# Redesigning an antibody Fv against ribosomal protein S3

The target was 30S ribosomal protein S3 from Gammaproteobacteria: MSIAIIVVVSVSGVYFHWWLHVRIKRWVNRDLALSMAADNPAMRDYMLQKLAEAEQQKVAKKDLPGWLQAAADAYPAS

The starting Fv, with its heavy (HC) and light (LC) chains each numbered sequentially: VH: QVQLVQSGAEVKKPGASVKVSCKVSGYTITKLIVHWVRQAPGKGLEWMGGFNSNIGGPIYAQKFQGRVTMTEDTSTDTAYMELSSLRSEDTAVYYCATEEYYEYLPDILDPWGRGTLVTVSS VL: QSALTQPPSASGSPGQSVTISCTGTSSDARGLDSVSWYQQHPGKAPKLMIYEGFLRASGVPDRFSGSKSGNTASLTVSGLQAEDEADYYCSSFDLGIAAFVFGTGTKVTVL

A model of the two together, with the target as the first chain:
Amino acid sequence: MSIAIIVVVSVSGVYFHWWLHVRIKRWVNRDLALSMAADNPAMRDYMLQKLAEAEQQKVAKKDLPGWLQAAADAYPAS
Amino acid sequence: QVQLVQSGAEVKKPGASVKVSCKVSGYTITKLIVHWVRQAPGKGLEWMGGFNSNIGGPIYAQKFQGRVTMTEDTSTDTAYMELSSLRSEDTAVYYCATEEYYEYLPDILDPWGRGTLVTVSS
Amino acid sequence: QSALTQPPSASGSPGQSVTISCTGTSSDARGLDSVSWYQQHPGKAPKLMIYEGFLRASGVPDRFSGSKSGNTASLTVSGLQAEDEADYYCSSFDLGIAAFVFGTGTKVTVL
Repeated sequence: MSIAIIVVVSVSGVYFHWWLHVRIKRWVNRDLALSMAADNPAMRDYMLQKLAEAEQQKVAKKDLPGWLQAAADAYPAS
Repeated sequence: QVQLVQSGAEVKKPGASVKVSCKVSGYTITKLIVHWVRQAPGKGLEWMGGFNSNIGGPIYAQKFQGRVTMTEDTSTDTAYMELSSLRSEDTAVYYCATEEYYEYLPDILDPWGRGTLVTVSS
Repeated sequence: QSALTQPPSASGSPGQSVTISCTGTSSDARGLDSVSWYQQHPGKAPKLMIYEGFLRASGVPDRFSGSKSGNTASLTVSGLQAEDEADYYCSSFDLGIAAFVFGTGTKVTVL
């Protein structure tokens, strides 16, 4: 049973349409930003604002985690 | 900035097909997911599907599966939506709208075309 | 489950505030946090007003604000003006059905 579940999930993941992959990648990046806000609602909004700013500045994918961490470190010192 | 120019209004009989175009300017269509959304007179917005020729296409809303075909001509930056086996209830304004393909923000449709009225009448 | 429910209408006098709710049965726990709001004047295409639940699109006045409380997203139009008379739609991507979903729409009338 567990092996069959793993195989079904793996095969489904391989055949996952690009459509869902794009959405999941966006969700992962959003979750990354929010993970830096702990349980602080105001900081969650701040981090989502910073993620939007990163998009506007066209921050490269590889630089995004460091960019977001720097933004988180500046809260609430700004 | 991105601008969307749609083809003109169409009048069709039941059983016919219609093909609506959406020309993208100010951006390459390969970096956009082009969506099609329709609105029957006095009714709400209804998502029909999305397409990007570079990373993959098309995705159709289940309701339109088998009747809709979405394509793009990347040499002219023009998207197309074709709806077949038309019925009177397909009378609507058909919008194209774009979603910038950018992997970390957000699921939004901006900008929109002005819409193409398709009237299906006997 | 694949629809976002909005009140069919809302109204207010000039200068007042109007709040429009958007309630979904989406299986996507993040769906209500990432709601977008569109304004549509008669005969015009929808215009993006709010995204990510609360962020204003470029050129949108700050009297338009979005918020979330529980399983409900809300759009508030404060300082109501005549040009705010329009239809308003919420929207999100529902990961559970892999589709964009629009709300049922709310007609805002300025009295």

All structures and binding outcomes here were predicted by computer, not measured.

## Trial 1: HC Tyr104→Pro

With HC Tyr104→Pro in CDR-H3, predicted binding was weaker. The tyrosine had nestled among target Asn29, Leu51, Ala54, Glu55 and Leu64 and hydrogen-bonded to the Val59 backbone. Proline touched only target Arg26, probably because its small ring has neither the reach nor the hydroxyl of tyrosine.

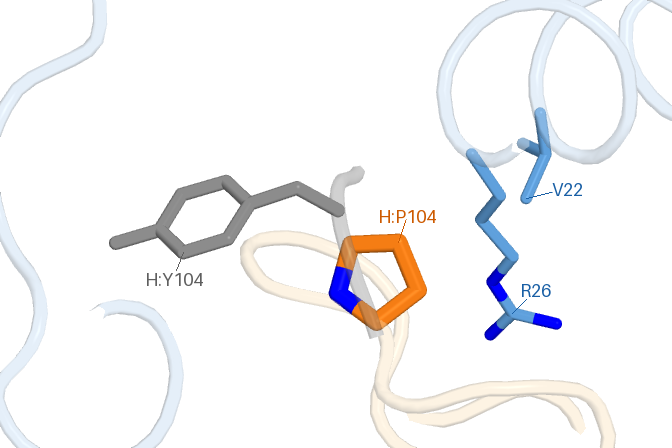
HC Tyr104→Pro near target Val22 and Arg26 (blue), with the old side chain (gray) overlaid on the pose of the new one (orange). Each close-up shows one of several predicted models, with close polar atoms joined by dashes; the text goes by what most predictions agree on, which may be fewer bonds.

## Trial 2: HC Leu105→Thr

HC Leu105→Thr in CDR-H3 left computed binding about level and was not kept. Leucine's contact with target Glu55 gave way to a backbone hydrogen bond with Arg26. HC Tyr102 also lost Glu55, while HC Ile33 gained target Trp19, so the differences may have cancelled.

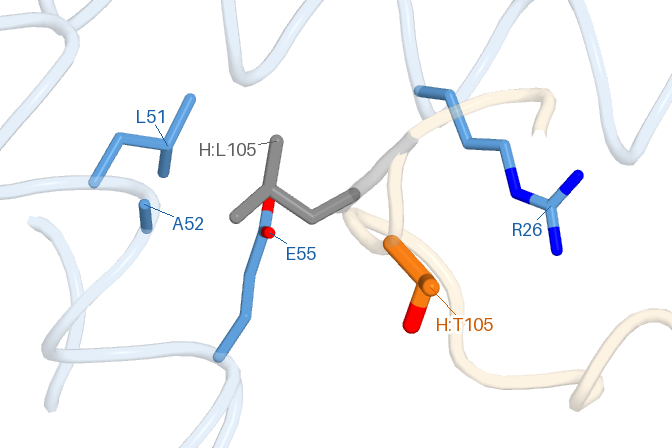
HC Leu105→Thr with target Arg26, Leu51, Ala52 and Glu55.

## Trial 3: LC Phe93→Leu

LC Phe93→Leu in CDR-L3 ranked lower than the parent sequence. Phenylalanine had lain against target Trp19 and Arg23, but leucine reached only Arg23, and LC Ala98 lost its backbone hydrogen bond to Trp19. The broader aromatic ring seemed to help hold this loop against the tryptophan.

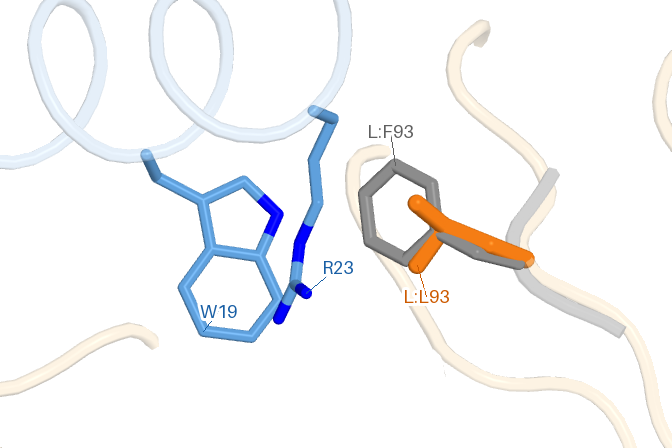
LC Phe93→Leu beside target Trp19 and Arg23, with the old binder overlaid on the new pose.

## Trial 4: HC Asp107→Lys

Computed binding went down sharply with HC Asp107→Lys in CDR-H3. Aspartate had formed salt bridges with target Arg23 and Arg26. The variant could not be placed reliably, but a positive charge facing two arginines would be expected to turn attraction into repulsion.

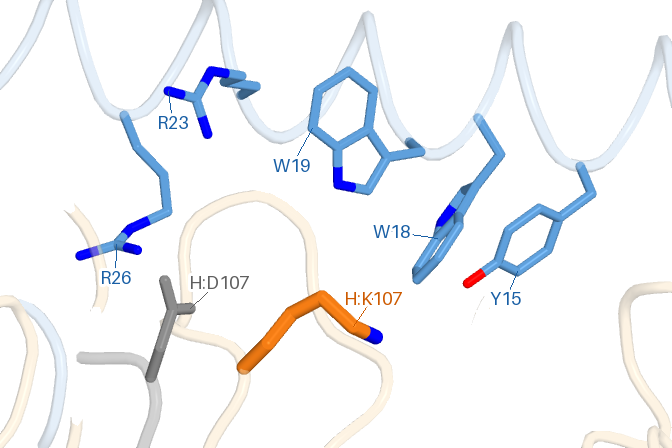
HC Asp107→Lys with target Trp18, Trp19, Arg23 and Arg26.

## Trial 5: HC Glu100→Asp and HC Tyr104→His

Together, HC Glu100→Asp and HC Tyr104→His in CDR-H3 had a strongly negative predicted effect. Glutamate had made a salt bridge to target Lys58 and a backbone hydrogen bond to Arg26, while the shorter aspartate found no stable partner. Histidine kept the bond to the target's Val59 backbone but packed only against Glu55. Either loss of reach could have contributed.

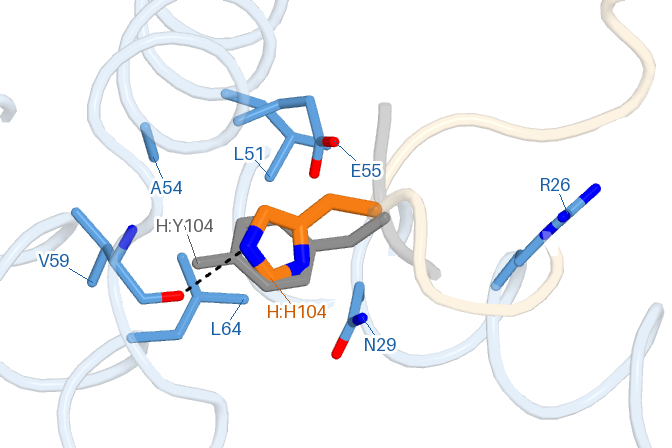
HC Tyr104→His amid target Asn29, Leu51, Glu55, Val59 and Leu64.

## Trial 6: HC Tyr104→His and LC Leu55→Gln

Pairing HC Tyr104→His with LC Leu55→Gln in CDR-L2 made predicted binding far weaker. The leucine had rested against target Gln49, and the tyrosine in a partly hydrophobic pocket. More polar side chains may have suited these sites poorly, but the new pose was too uncertain to tell.

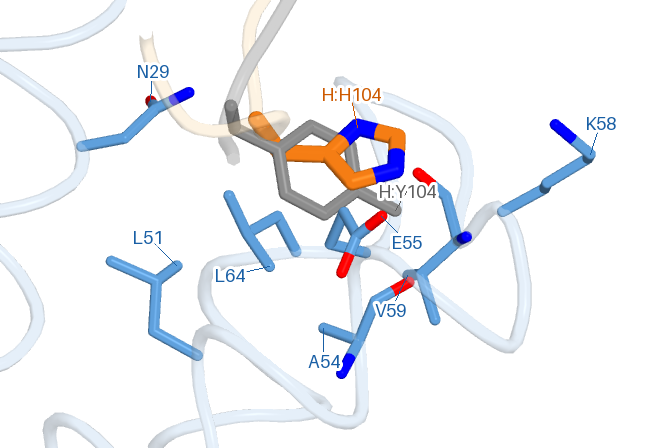
HC Tyr104→His with target Leu51, Ala54, Glu55, Lys58 and Val59.

## Trial 7: HC Gly56→His

HC Gly56→His in CDR-H2 was predicted to destabilize the complex. Glycine had only grazed target Trp18, whereas histidine pressed against both Trp18 and Trp19, so the contacts did not explain the result. The loop may have relied on glycine's backbone freedom.

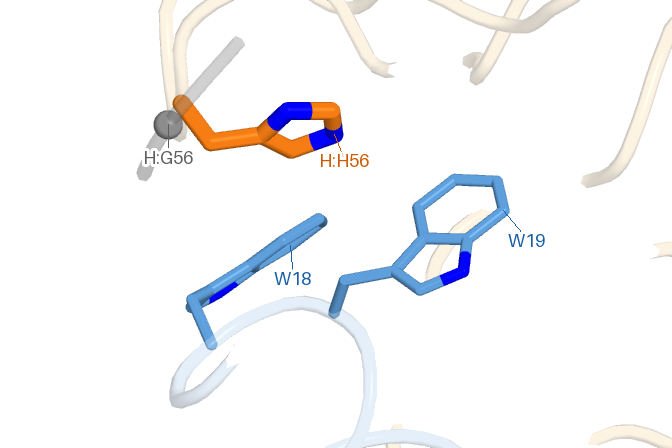
HC Gly56→His next to target Trp18 and Trp19.

## Trial 8: LC Glu52→Pro

After LC Glu52→Pro in CDR-L2, computed binding went down. Glutamate had lain along target Arg30 and formed a salt bridge with it, while proline scarcely reached it. Nearby, LC Phe54 lost contact with target Asp45. Removing the charge pair was a likely cause, perhaps compounded by proline's rigid backbone.

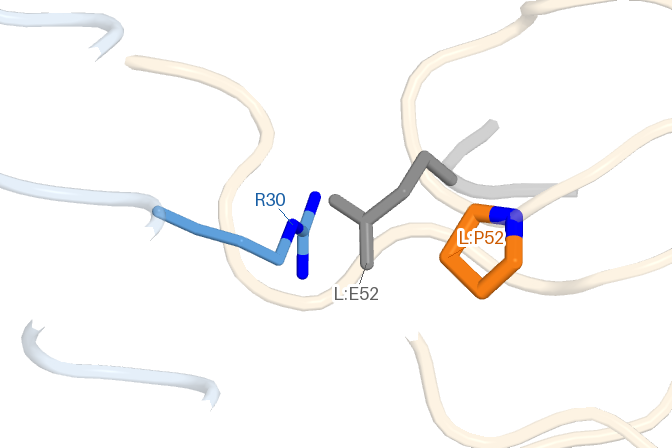
LC Glu52→Pro at target Arg30, with the old binder superimposed on the new pose.

## Trial 9: HC Glu99→Arg and LC Ala98→His

The variant with HC Glu99→Arg in CDR-H3 and LC Ala98→His in CDR-L3 ranked far lower. Glutamate had paired with target Arg23 and Arg26, and alanine had touched target Leu20 and made a backbone hydrogen bond to Trp19. No dependable pose emerged. Charge repulsion was plausible, though histidine's bulk could also have mattered.

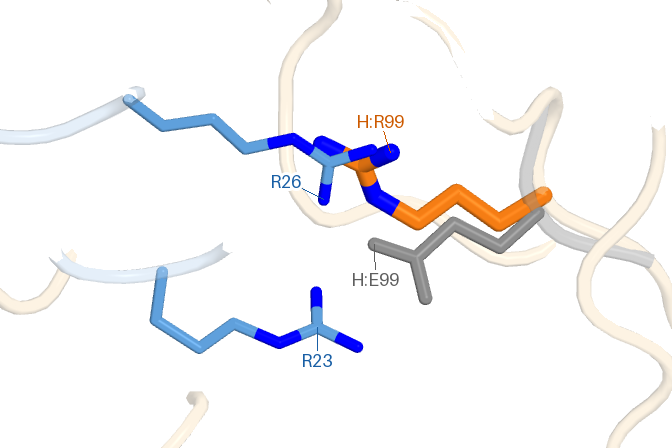
HC Glu99→Arg near target Arg23 and Arg26, with the variant overlaid on the earlier pose.

## Trial 10: LC Leu95→Phe

Predicted binding was stronger with LC Leu95→Phe in CDR-L3, and this variant became the parent sequence. Both side chains lay against target Arg23, so no new partner explained the gain. A flat aromatic ring may simply have covered the arginine better, possibly through a cation–π interaction.

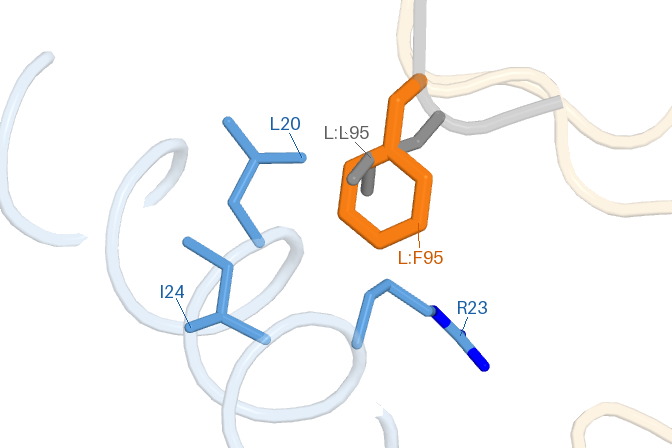
LC Leu95→Phe with target Leu20, Arg23 and Ile24.

## Trial 11: HC Tyr102→Leu and HC Pro106→Tyr

The predicted effect of HC Tyr102→Leu with HC Pro106→Tyr, both in CDR-H3, was negative. Leucine touched target Glu55 but gave up hydrogen bonds to Arg26 and Val59. Where proline had brushed target Arg26, the new tyrosine met Val22, Lys25 and Arg26 and hydrogen-bonded to Lys25. However, HC Glu103 lost its contact with Lys25, and HC Glu100 its salt bridge to target Lys58, suggesting a costly rearrangement of the loop.

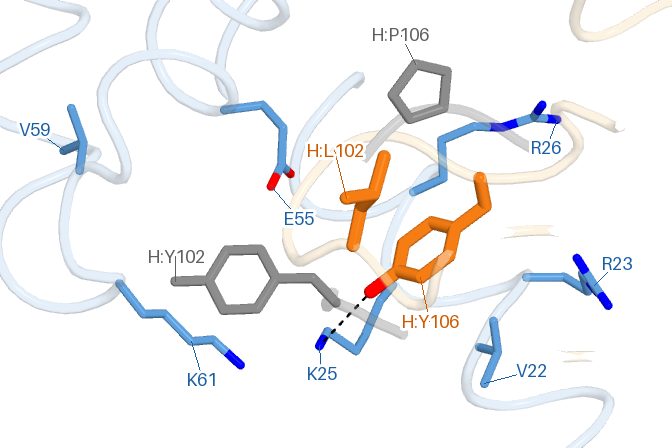
HC Tyr102→Leu and HC Pro106→Tyr among target Val22, Lys25, Arg26, Glu55 and Val59.

## Trial 12: HC Tyr102→Leu and LC Phe54→Ser

Combining HC Tyr102→Leu with LC Phe54→Ser in CDR-L2 was predicted to stabilize the complex, and both changes joined the parent sequence. This time leucine kept the backbone hydrogen bond to target Arg26 while touching Glu55. Serine replaced phenylalanine's packing against target Asp45 and Leu48 with hydrogen bonds to Arg44 and Asp45, plausibly a better match for that charged patch.

Elsewhere, HC Ile33, Gly56 and Tyr101 gained contacts with target Trp18 or Trp19. HC Glu100 lost both its salt bridge to target Lys58 and its unfavorable proximity to Glu55. Neither change was tried alone, so the credit belonged to the pair.

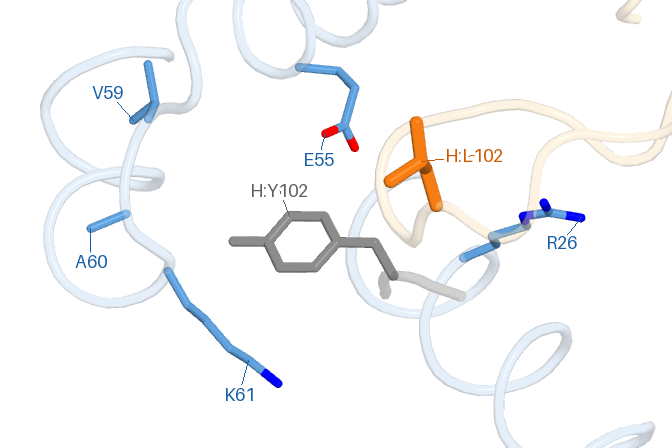
HC Tyr102→Leu with target Arg26, Glu55, Val59, Ala60 and Lys61.

## Trial 13: HC His35→Asp

HC His35→Asp in CDR-H1 ranked about even with the parent sequence and was not adopted. Aspartate retained little of histidine's contact with target Trp19, and HC Ile33 also lost that residue. A new backbone hydrogen bond from HC Gly57 to target Trp18 may have compensated.

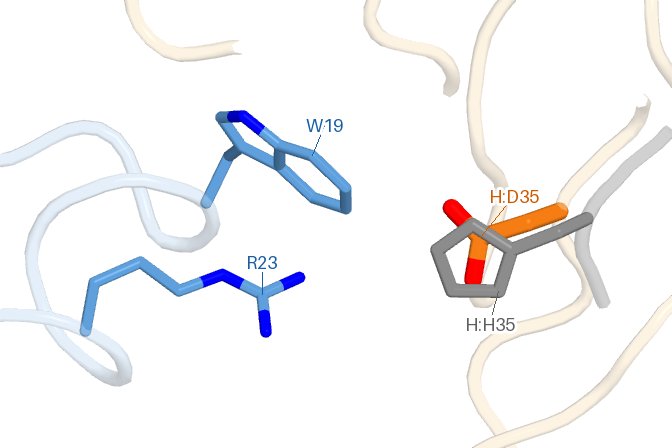
HC His35→Asp beside target Trp19 and Arg23.

## Trial 14: LC Ser34→Arg and LC Ser54→Arg

Computed binding hardly moved with LC Ser34→Arg in CDR-L1 and LC Ser54→Arg in CDR-L2, so the parent sequence stayed. LC Arg54 traded serine's hydrogen bonds for a salt bridge with target Asp45. LC Arg34 made fuller contact with target Arg30 but brought like charges together, and LC Asp33 lost its salt bridge to that arginine. These effects may have offset each other.

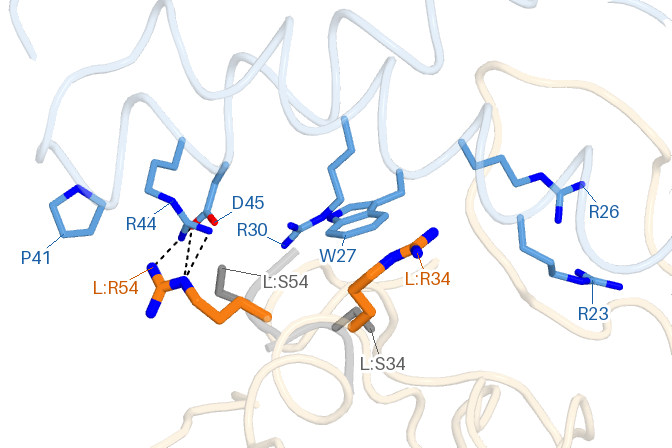
LC Ser34→Arg and LC Ser54→Arg with target Trp27, Arg30, Arg44 and Asp45.

## Trial 15: HC Ile33→Thr and LC Ala29→Val

HC Ile33→Thr in CDR-H1 plus LC Ala29→Val in CDR-L1 gave much weaker predicted binding. Isoleucine had packed against target Trp18 and Trp19, which the smaller, polar threonine only skimmed, and HC Gly56 lost its hydrogen bond to Trp18. LC position 29 had no lasting target contact in either form. Lost hydrophobic packing was the simpler explanation, though valine could have acted indirectly.

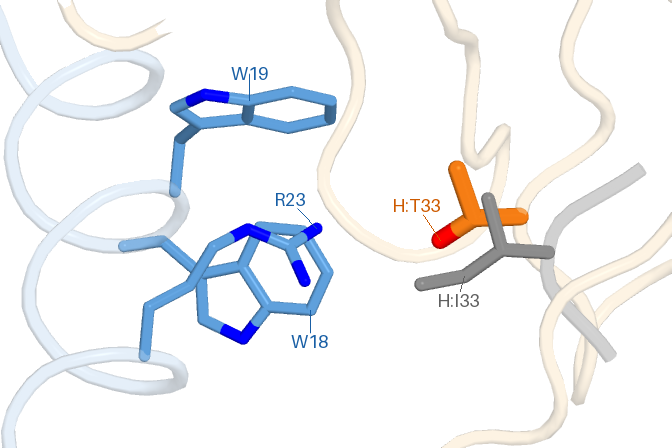
HC Ile33→Thr near target Trp18, Trp19 and Arg23.

## Trial 16: HC Glu103→His and HC Asp107→Gln

HC Glu103→His and HC Asp107→Gln in CDR-H3 were together predicted to destabilize the complex greatly. Glutamate had touched target Lys25 and made a backbone hydrogen bond to Asn29, while aspartate had paired with Arg23 and Arg26. The new pose was unreliable, but removing two acids probably reduced attraction to this basic helix.

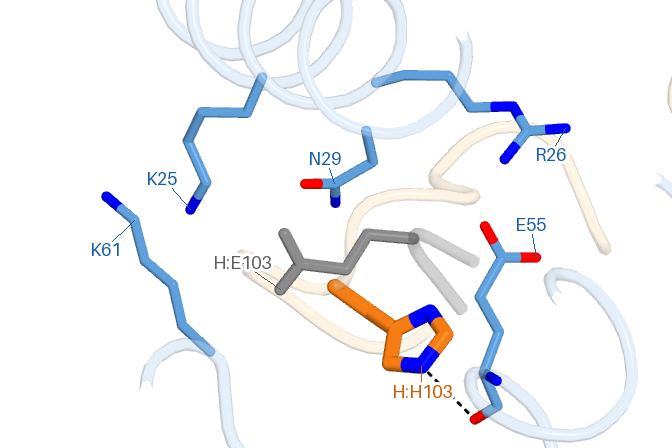
HC Glu103→His with target Lys25, Arg26, Asn29, Glu55 and Lys61.

## The final design: LC Leu95→Phe, HC Tyr102→Leu and LC Phe54→Ser

The best design came from trial 12 and, with these three changes, ranked far higher than the starting Fv.

Its sequence: VH: QVQLVQSGAEVKKPGASVKVSCKVSGYTITKLIVHWVRQAPGKGLEWMGGFNSNIGGPIYAQKFQGRVTMTEDTSTDTAYMELSSLRSEDTAVYYCATEEYLEYLPDILDPWGRGTLVTVSS VL: QSALTQPPSASGSPGQSVTISCTGTSSDARGLDSVSWYQQHPGKAPKLMIYEGSLRASGVPDRFSGSKSGNTASLTVSGLQAEDEADYYCSSFDFGIAAFVFGTGTKVTVL

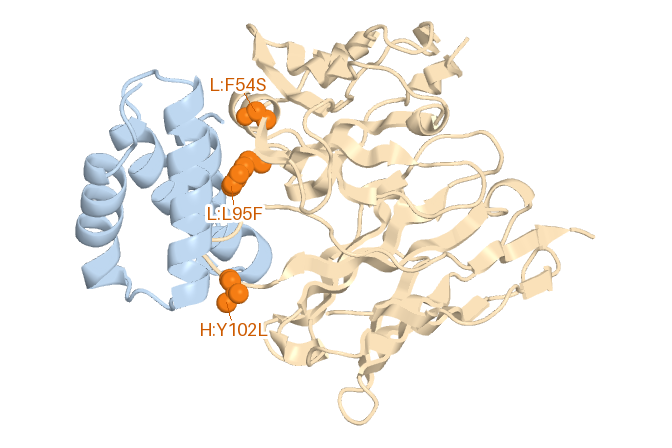
The final complex, with the target pale blue, the binder pale orange and the changed side chains as orange spheres.

## What this target wants from a binder

The predictions favored acidic side chains opposite the target's arginines: HC Glu99 and Asp107 for Arg23 and Arg26, and LC Asp33 and Glu52 around Arg30. They also favored hydrophobic cover for target Trp18 and Trp19, notably from HC Ile33 and LC Phe93, and a large, hydrogen-bonding aromatic at HC 104, where tyrosine reached target Leu51, Val59 and Leu64.

Predicted gains came from phenylalanine at LC 95 against target Arg23, and from leucine at HC 102 combined with a small, polar serine at LC 54. HC 35 and HC 105 each tolerated a smaller polar residue.

The predictions argued against a positive charge at HC 107, proline at HC 104 or LC 52, leucine at LC 93 and histidine at HC 56. Paired changes also cast doubt on reversing the charge of HC Glu99 or shrinking HC Ile33. Extra contacts alone did not ensure stronger predicted binding.